Substitutions in a minibinder against a phage PNKP phosphatase domain

The target was the polynucleotide kinase PNKP phosphatase domain-containing protein from an uncultured Caudovirales phage.

Target sequence: MSSKNNDFELQQPLHKRNKTVVFDLDGTLADDMKYEKHHKVRHEGFAKEALNVNTNEDIVNKLRKAKTSGNNVVILTARSAHYRDETKKWLHKNEIPYDALVMRPTDNTEKDKKVKRELLEEDILPKFNVDKAYDDKKKNVKMFDKLGIDAKRVK

Starting binder: GFPPVTRIPPLLAGLEMGDDLMDEGVTDAEEIAQKAADALPDFAELIKDPANRAEYLEKVRERQ

Modelled complex:
Amino acid sequence: MSSKNNDFELQQPLHKRNKTVVFDLDGTLADDMKYEKHHKVRHEGFAKEALNVNTNEDIVNKLRKAKTSGNNVVILTARSAHYRDETKKWLHKNEIPYDALVMRPTDNTEKDKKVKRELLEEDILPKFNVDKAYDDKKKNVKMFDKLGIDAKRVK
Amino acid sequence: GFPPVTRIPPLLAGLEMGDDLMDEGVTDAEEIAQKAADALPDFAELIKDPANRAEYLEKVRERQ
């Protein structure tokens, strides 16, 4: 799956019997329309933007409702773990609770769908009963559907 | 230029833009590299190194 260690971070003890909702980050929980993909490219500049990107509050509210209803919440993102600290700060700043944050390993350069599928199959599905997923990419929604997971595309 | 650990973010940015360009119908790897470099300053700097450029082009072609 990843070449090494630490692309998976569990925030709380697992509630294995609970259902789990998986949320993508960029384009799903974070509204990054202000930060068009093509101009956030300097490591230091991306780090600052990641700290300050706007929430997609509609989706964040769905996440909070899922959590208060007793679901585990897993954030699954193709964002590089190089930005894990900034990502955690952003999540805390916006009061977004989660049970696990699963990010692209720092040495991984695979396509978004491929790395997410690997992380989902290797790090998430063995530990969580995944009921639903939110992702903004059509290819990722199809990937979840093929795995029997009810996926919602975020526009 | 880049230490091994810090070259991955600009390389990844270039690859992600390359994926978007391929989804939009751009198929020539050299054209993809140039368009990404025009838009992404850290990526442009990264691929001044011929080895990094060659790695990028290989990865783009593999993703097609």

All structures here were computed, so every effect on binding is a prediction rather than a measurement.

1. Let's talk about p.Leu12Tyr. It was predicted to hurt binding severely. In the parent, meaning the best design so far, Leu12 in helix 1 packed against the target's Arg104 and Thr109. The mutant could not be placed reliably on the target, perhaps because a rigid aromatic ring did not fit where leucine had. The parent was kept.

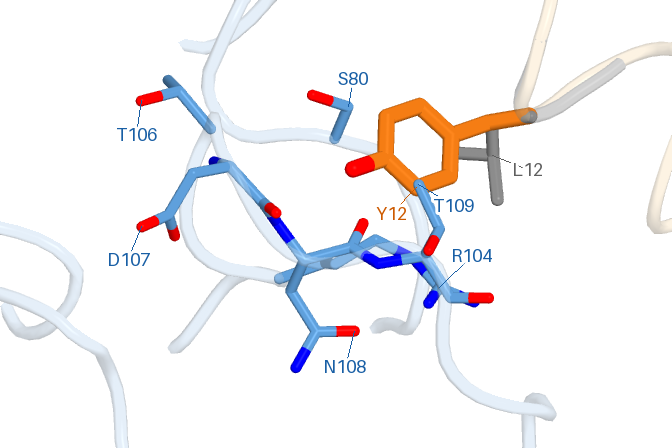
The p.Leu12Tyr mutant overlaid on the parent's pose near target Arg104 and Thr109, with the old side chain gray, the new one orange and target residues blue. These views use one predicted model apiece and draw its polar contacts as dashes; the text follows the consensus of the predictions, so the two can differ.

2. p.Glu16Leu, p.Met17His and p.Pro41Lys: a far worse binder by prediction. Glu16 in helix 1 had formed a salt bridge with target Arg104, while Met17 had no stable contact. Pro41 in helix 3 had rested on target Val41 and Arg42. No dependable complex emerged. Leucine cannot form a salt bridge, and lysine might repel the arginine, but these effects were not separated.

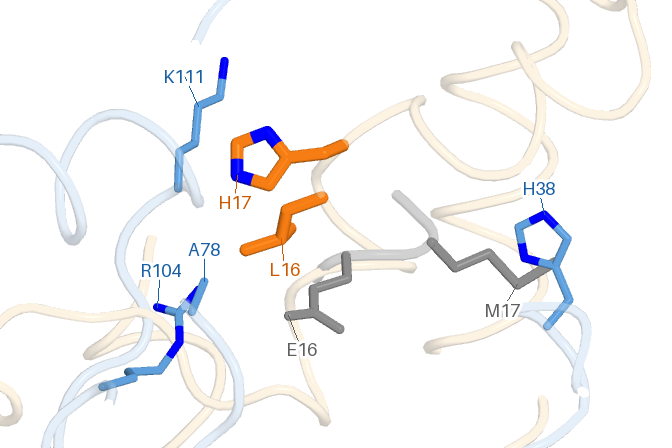
Substitutions p.Glu16Leu and p.Met17His on the parent's pose, near target His38 and Arg104.

3. Engineered into the parent, p.Leu12Met, p.Leu15Ser and p.Asp42Arg greatly loosened predicted binding. Both leucines had touched target Thr109. Asp42 in helix 3 had paired with target Arg42 and hydrogen-bonded to the backbone of target His43, though it lay near the like-charged target Glu44. The mutant's position was uncertain; reduced packing and a reversed charge were both plausible causes.

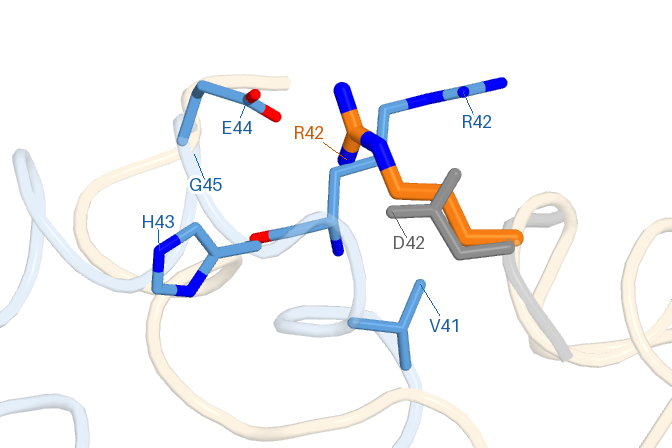
Substitution p.Asp42Arg on the parent's pose, near target Arg42, His43 and Glu44.

4. Consider p.Arg63Ser. It was predicted to damage binding badly. Arg63 in helix 4 had donated a hydrogen bond to the backbone of target Thr109. It also packed against target Lys111 and bonded to it through its own backbone. With serine, no convincing binding mode remained, suggesting that the arginine side chain helped anchor this target loop.

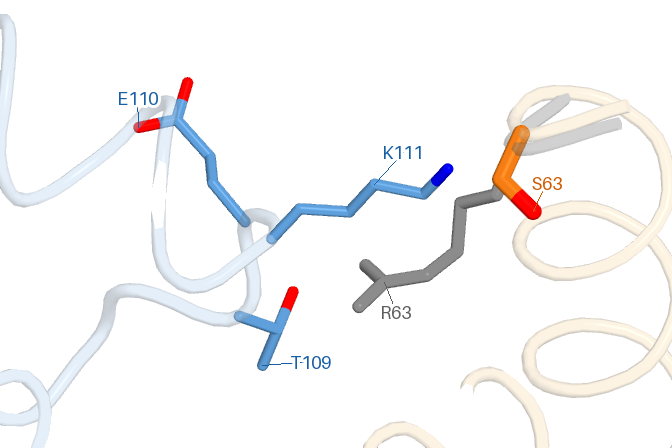
Substitution p.Arg63Ser on the parent's pose, beside target Thr109, Glu110 and Lys111.

5. p.Val5Ser, p.Pro9Thr and p.Ala39Leu: a worse binder in the model. In helix 1, Val5 had grazed target His82 and Pro9 had packed on it. Ser5 now made a backbone hydrogen bond to that histidine, while Thr9 packed on target Phe46 and Tyr83 and hydrogen-bonded to the latter. Position 39 in helix 2 still only brushed the target, and binder Pro41 lost its packing on target Arg42. New hydrogen bonds thus did not guarantee improvement, and the parent stayed.

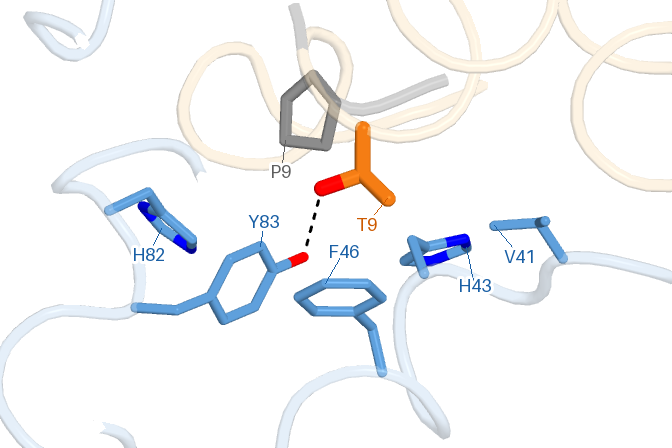
Substitution p.Pro9Thr among target Phe46, His82 and Tyr83.

6. Introduced together, p.Leu12His, p.Ala39Asp and p.Asp42Tyr sharply weakened predicted binding. Histidine put a polar ring where Leu12 had packed, and tyrosine removed the charge that had paired with target Arg42. Ala39 had only skimmed target His39. The modelled complex was unreliable, and no single substitution could be blamed.

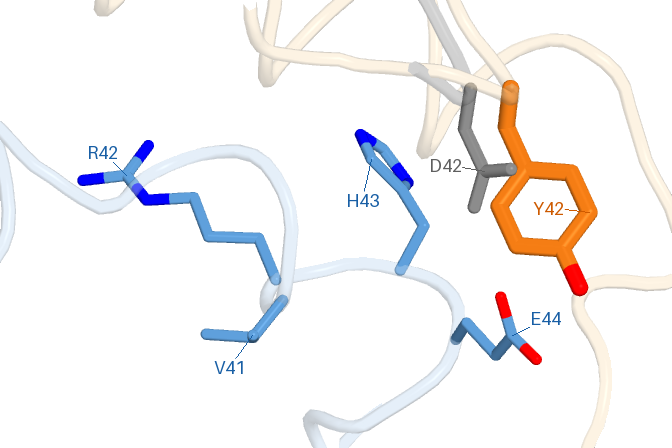
Substitution p.Asp42Tyr near target Val41, Arg42 and His43.

7. Let's talk about p.Leu12Met, p.Asp23Glu and p.Arg63Glu. They were predicted to hurt binding greatly. Asp23 in helix 1 had formed a salt bridge with target Lys139, and glutamate kept that charge, just as methionine kept position 12 nonpolar. Glu63, however, could not donate arginine's hydrogen bond. That was a likely reason no clear pose formed, though the milder changes may have contributed.

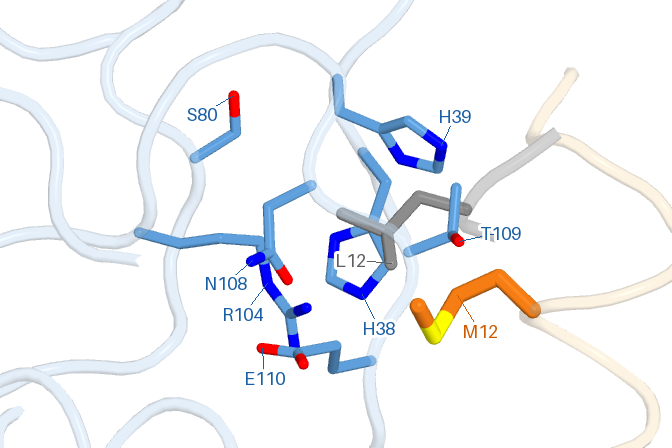
Substitution p.Leu12Met near target Ser80, Arg104 and Thr109.

8. p.Leu12Glu, p.Met17Tyr and p.Pro41Tyr: a much poorer predicted binder. A charge replaced the leucine lying against target Arg104 and Thr109. Large rings replaced Met17, which had no lasting contact, and Pro41, which had touched target Val41 and Arg42. The mutant found no well-defined position, and the contributions could not be untangled.

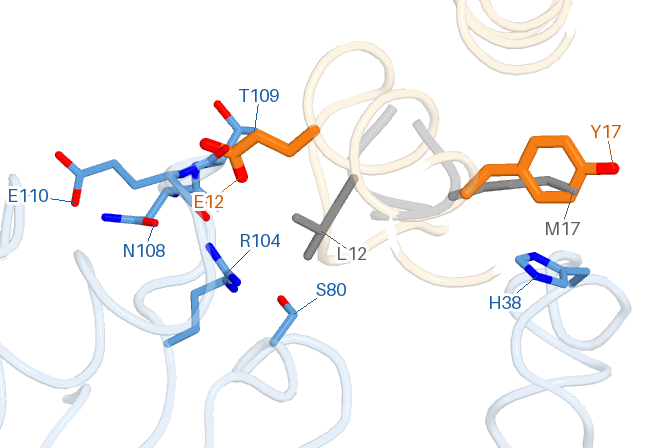
Substitutions p.Leu12Glu and p.Met17Tyr on the parent's pose, near target His38, Arg104 and Thr109.

9. Engineered into the parent alone, p.Leu12Glu drastically loosened predicted binding. Glutamate might have been expected to pair with target Arg104, yet no trustworthy complex resulted. Leucine probably suited this spot through its nonpolar surface and shape, since an arginine offers a hydrocarbon stalk for packing as well as a charged tip.

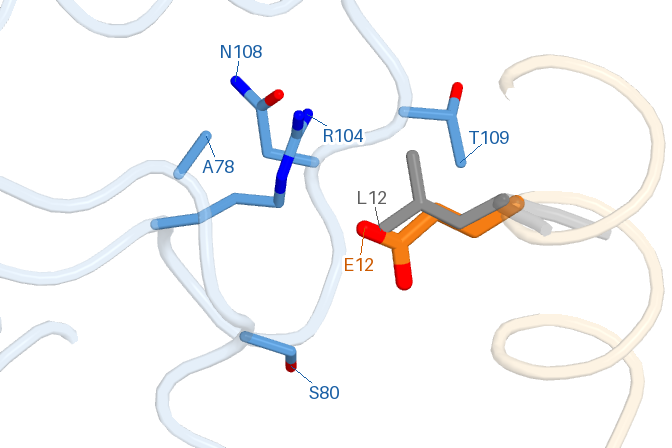
Substitution p.Leu12Glu near target Arg104, Asn108 and Thr109.

10. Consider p.Arg63Lys. It was predicted to impair binding severely. Lysine retained the positive charge, but the hold on target Thr109 and Lys111 could no longer be modelled with confidence. Charge alone seemed insufficient; arginine's longer reach and flat, hydrogen-bonding guanidinium group probably mattered.

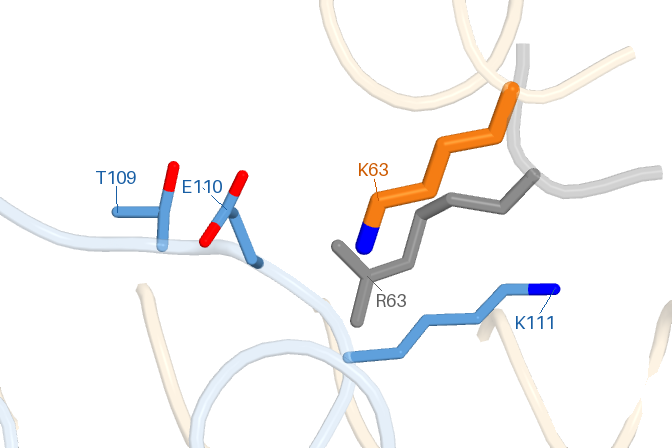
Substitution p.Arg63Lys beside target Thr109, Glu110 and Lys111.

11. p.Pro9Leu, p.Met22Ile and p.Ala44Arg: a better binder by prediction. Pro9 had packed only on target His82, whereas Leu9 also reached target His43 and Tyr83. Positions 22 in helix 1 and 44 in helix 3 had no stable contact before or after, and binder Asp20 gained a salt bridge with target Lys34. Leucine's fit among the rings was a plausible explanation, although it was never tested alone. This mutant, with all three substitutions, became the parent.

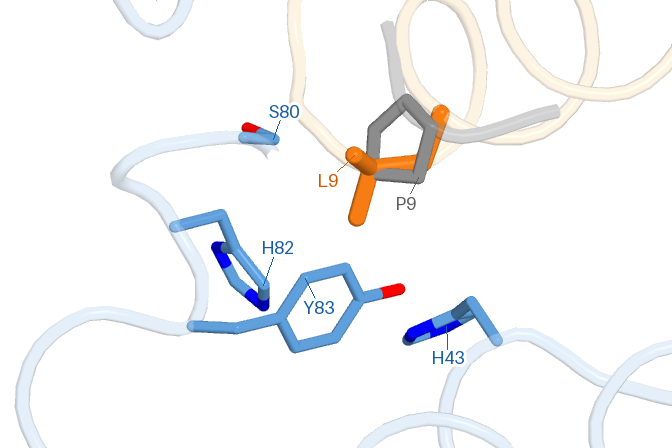
Substitution p.Pro9Leu among target His43, His82 and Tyr83.

12. Engineered into the new parent, p.Arg63Lys greatly loosened predicted binding. Arg63 had still gripped target Thr109 and Lys111, and lysine again left the complex unresolved. The added packing at position 9 evidently could not compensate.

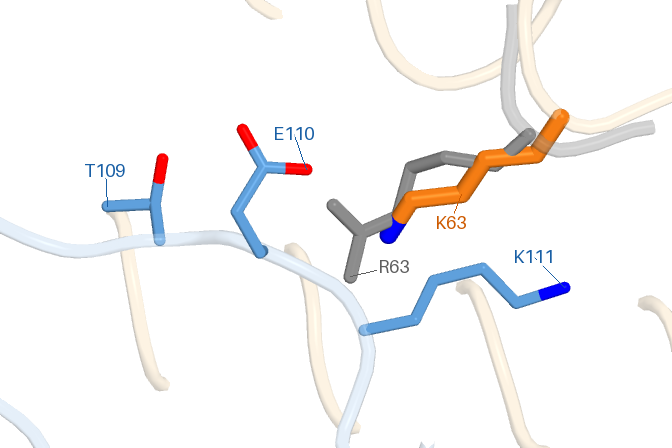
Substitution p.Arg63Lys on the parent's pose, beside target Thr109 and Lys111.

13. Let's talk about p.Leu12Tyr in this parent. It was predicted to hurt binding badly. Leu12 had remained against target Arg104 and Thr109, and the tyrosine mutant had no credible pose. The repeated result supported a need for leucine's shape here.

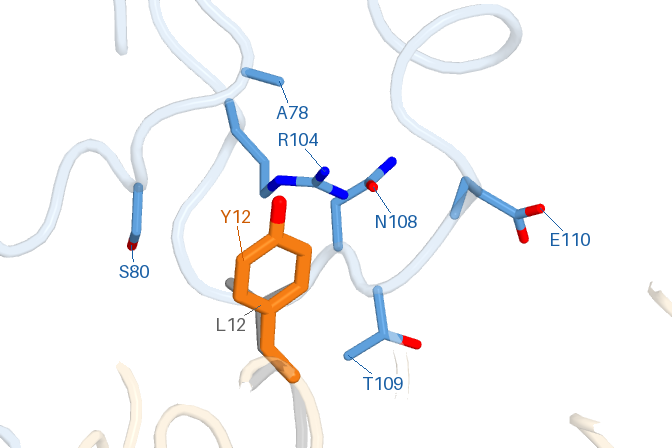
Substitution p.Leu12Tyr on the parent's pose, near target Ser80, Arg104 and Thr109.

14. p.Phe2Leu, p.Lys59Arg and p.Arg63Phe: a far worse binder in the model. Phe2, in the N-terminal loop, had no persistent contact, and Lys59 in helix 4 had only grazed target Thr109. Phenylalanine could not supply Arg63's side-chain hydrogen bond, the likeliest reason the placement became uncertain. An arginine at position 59 did not rescue this combination.

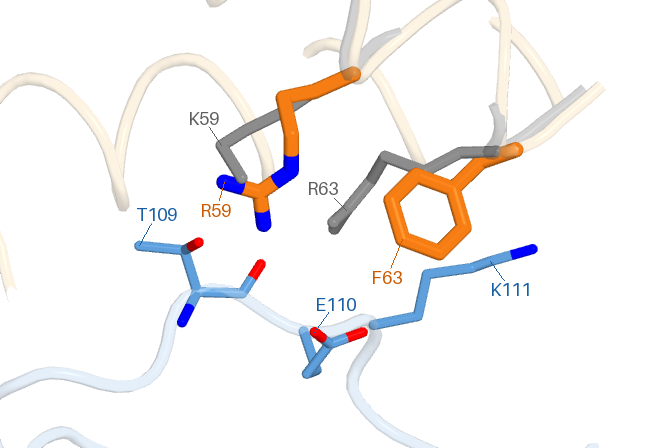
Substitutions p.Arg63Phe and p.Lys59Arg on the parent's pose, beside target Thr109 and Lys111.

15. Introduced together, p.Leu11Asn, p.Ala39Gln and p.Lys59Gln sharply weakened predicted binding. Leu11 in helix 1 and Lys59 had only brushed target Thr109, as Ala39 had target Lys40. Such faint contacts did not explain why no reliable complex formed. The binder's own fold may have suffered, since asparagine is a poor helix former.

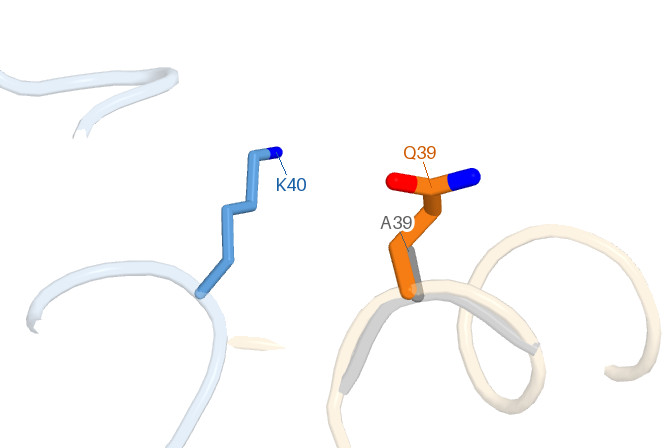
Substitution p.Ala39Gln on the parent's pose, near target Lys40.

16. Consider p.Leu15Lys. It was predicted to harm binding greatly. Leu15 in helix 1 had packed on target Thr109, and the mutant could not be positioned with any certainty. Like the earlier serine, lysine made this site polar, which probably suited the packing poorly. It may also have been repelled by target Arg104 and Lys111.

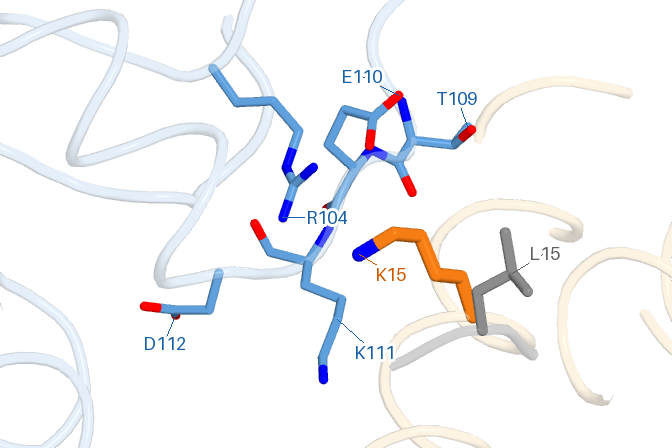
Substitution p.Leu15Lys on the parent's pose, near target Arg104, Thr109 and Lys111.

17. p.Pro10Ile: a better predicted binder. Neither residue at this helix 1 position made a stable target contact, but binder Thr6 now packed on target His43. The effect was presumably indirect: proline lacks a backbone amide hydrogen, and replacing it may have let the helix settle differently. The substitution was kept.

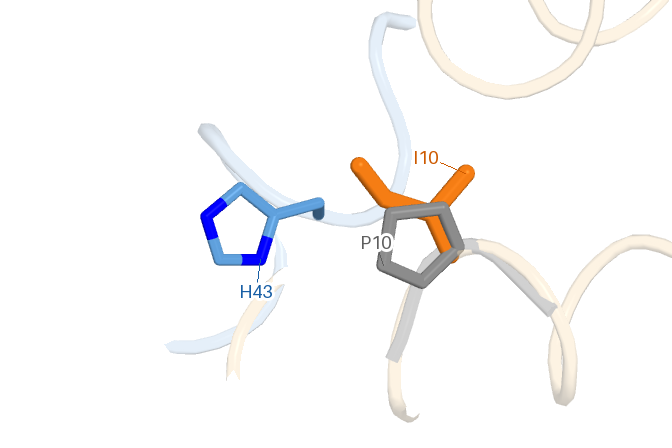
Substitution p.Pro10Ile shown with target His43.

This last mutant was the best overall, and was predicted to bind far better than the starting design, with a confidently modelled interface. It carried p.Pro9Leu, p.Pro10Ile, p.Met22Ile and p.Ala44Arg.

Final binder: GFPPVTRILILLAGLEMGDDLIDEGVTDAEEIAQKAADALPDFRELIKDPANRAEYLEKVRERQ

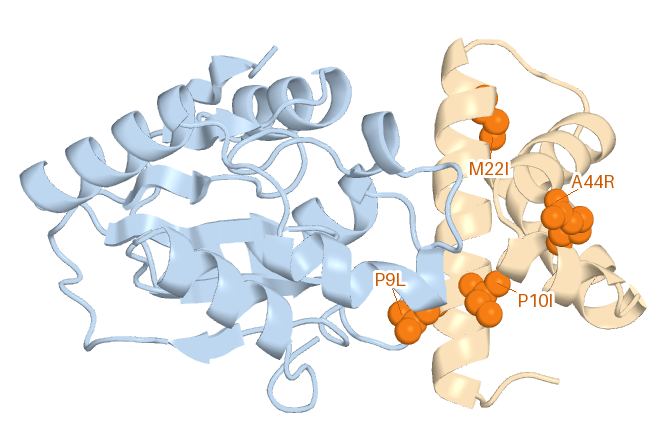
The final complex, with the target pale blue, the binder pale orange and side chains that differ from the start as orange spheres.

The predictions favored an interface carried by helix 1 and by Arg63 in helix 4. At the start of helix 1, binder Val5, Thr6 and Leu9 packed against the rings of target His43, His82 and Tyr83, and Ile8 met target Asp107. Leucine at position 9 appeared to suit those rings, and isoleucine was preferred to proline at 10. Further along, Leu12 supplied nonpolar packing against target Arg104 and Thr109. Acidic binder residues then met basic target ones: Glu16 paired with Arg104, Asp23 paired with Lys139, and Asp19 packed on Lys111. Their individual importance was not tested.

The clearest predicted preferences were for leucine at 12 and 15 and for arginine at 63, where it held the target's Thr109 to Lys111 loop. The models argued against tyrosine or glutamate at 12, lysine at 15, and any of the replacements tried at 63, even one that preserved the charge.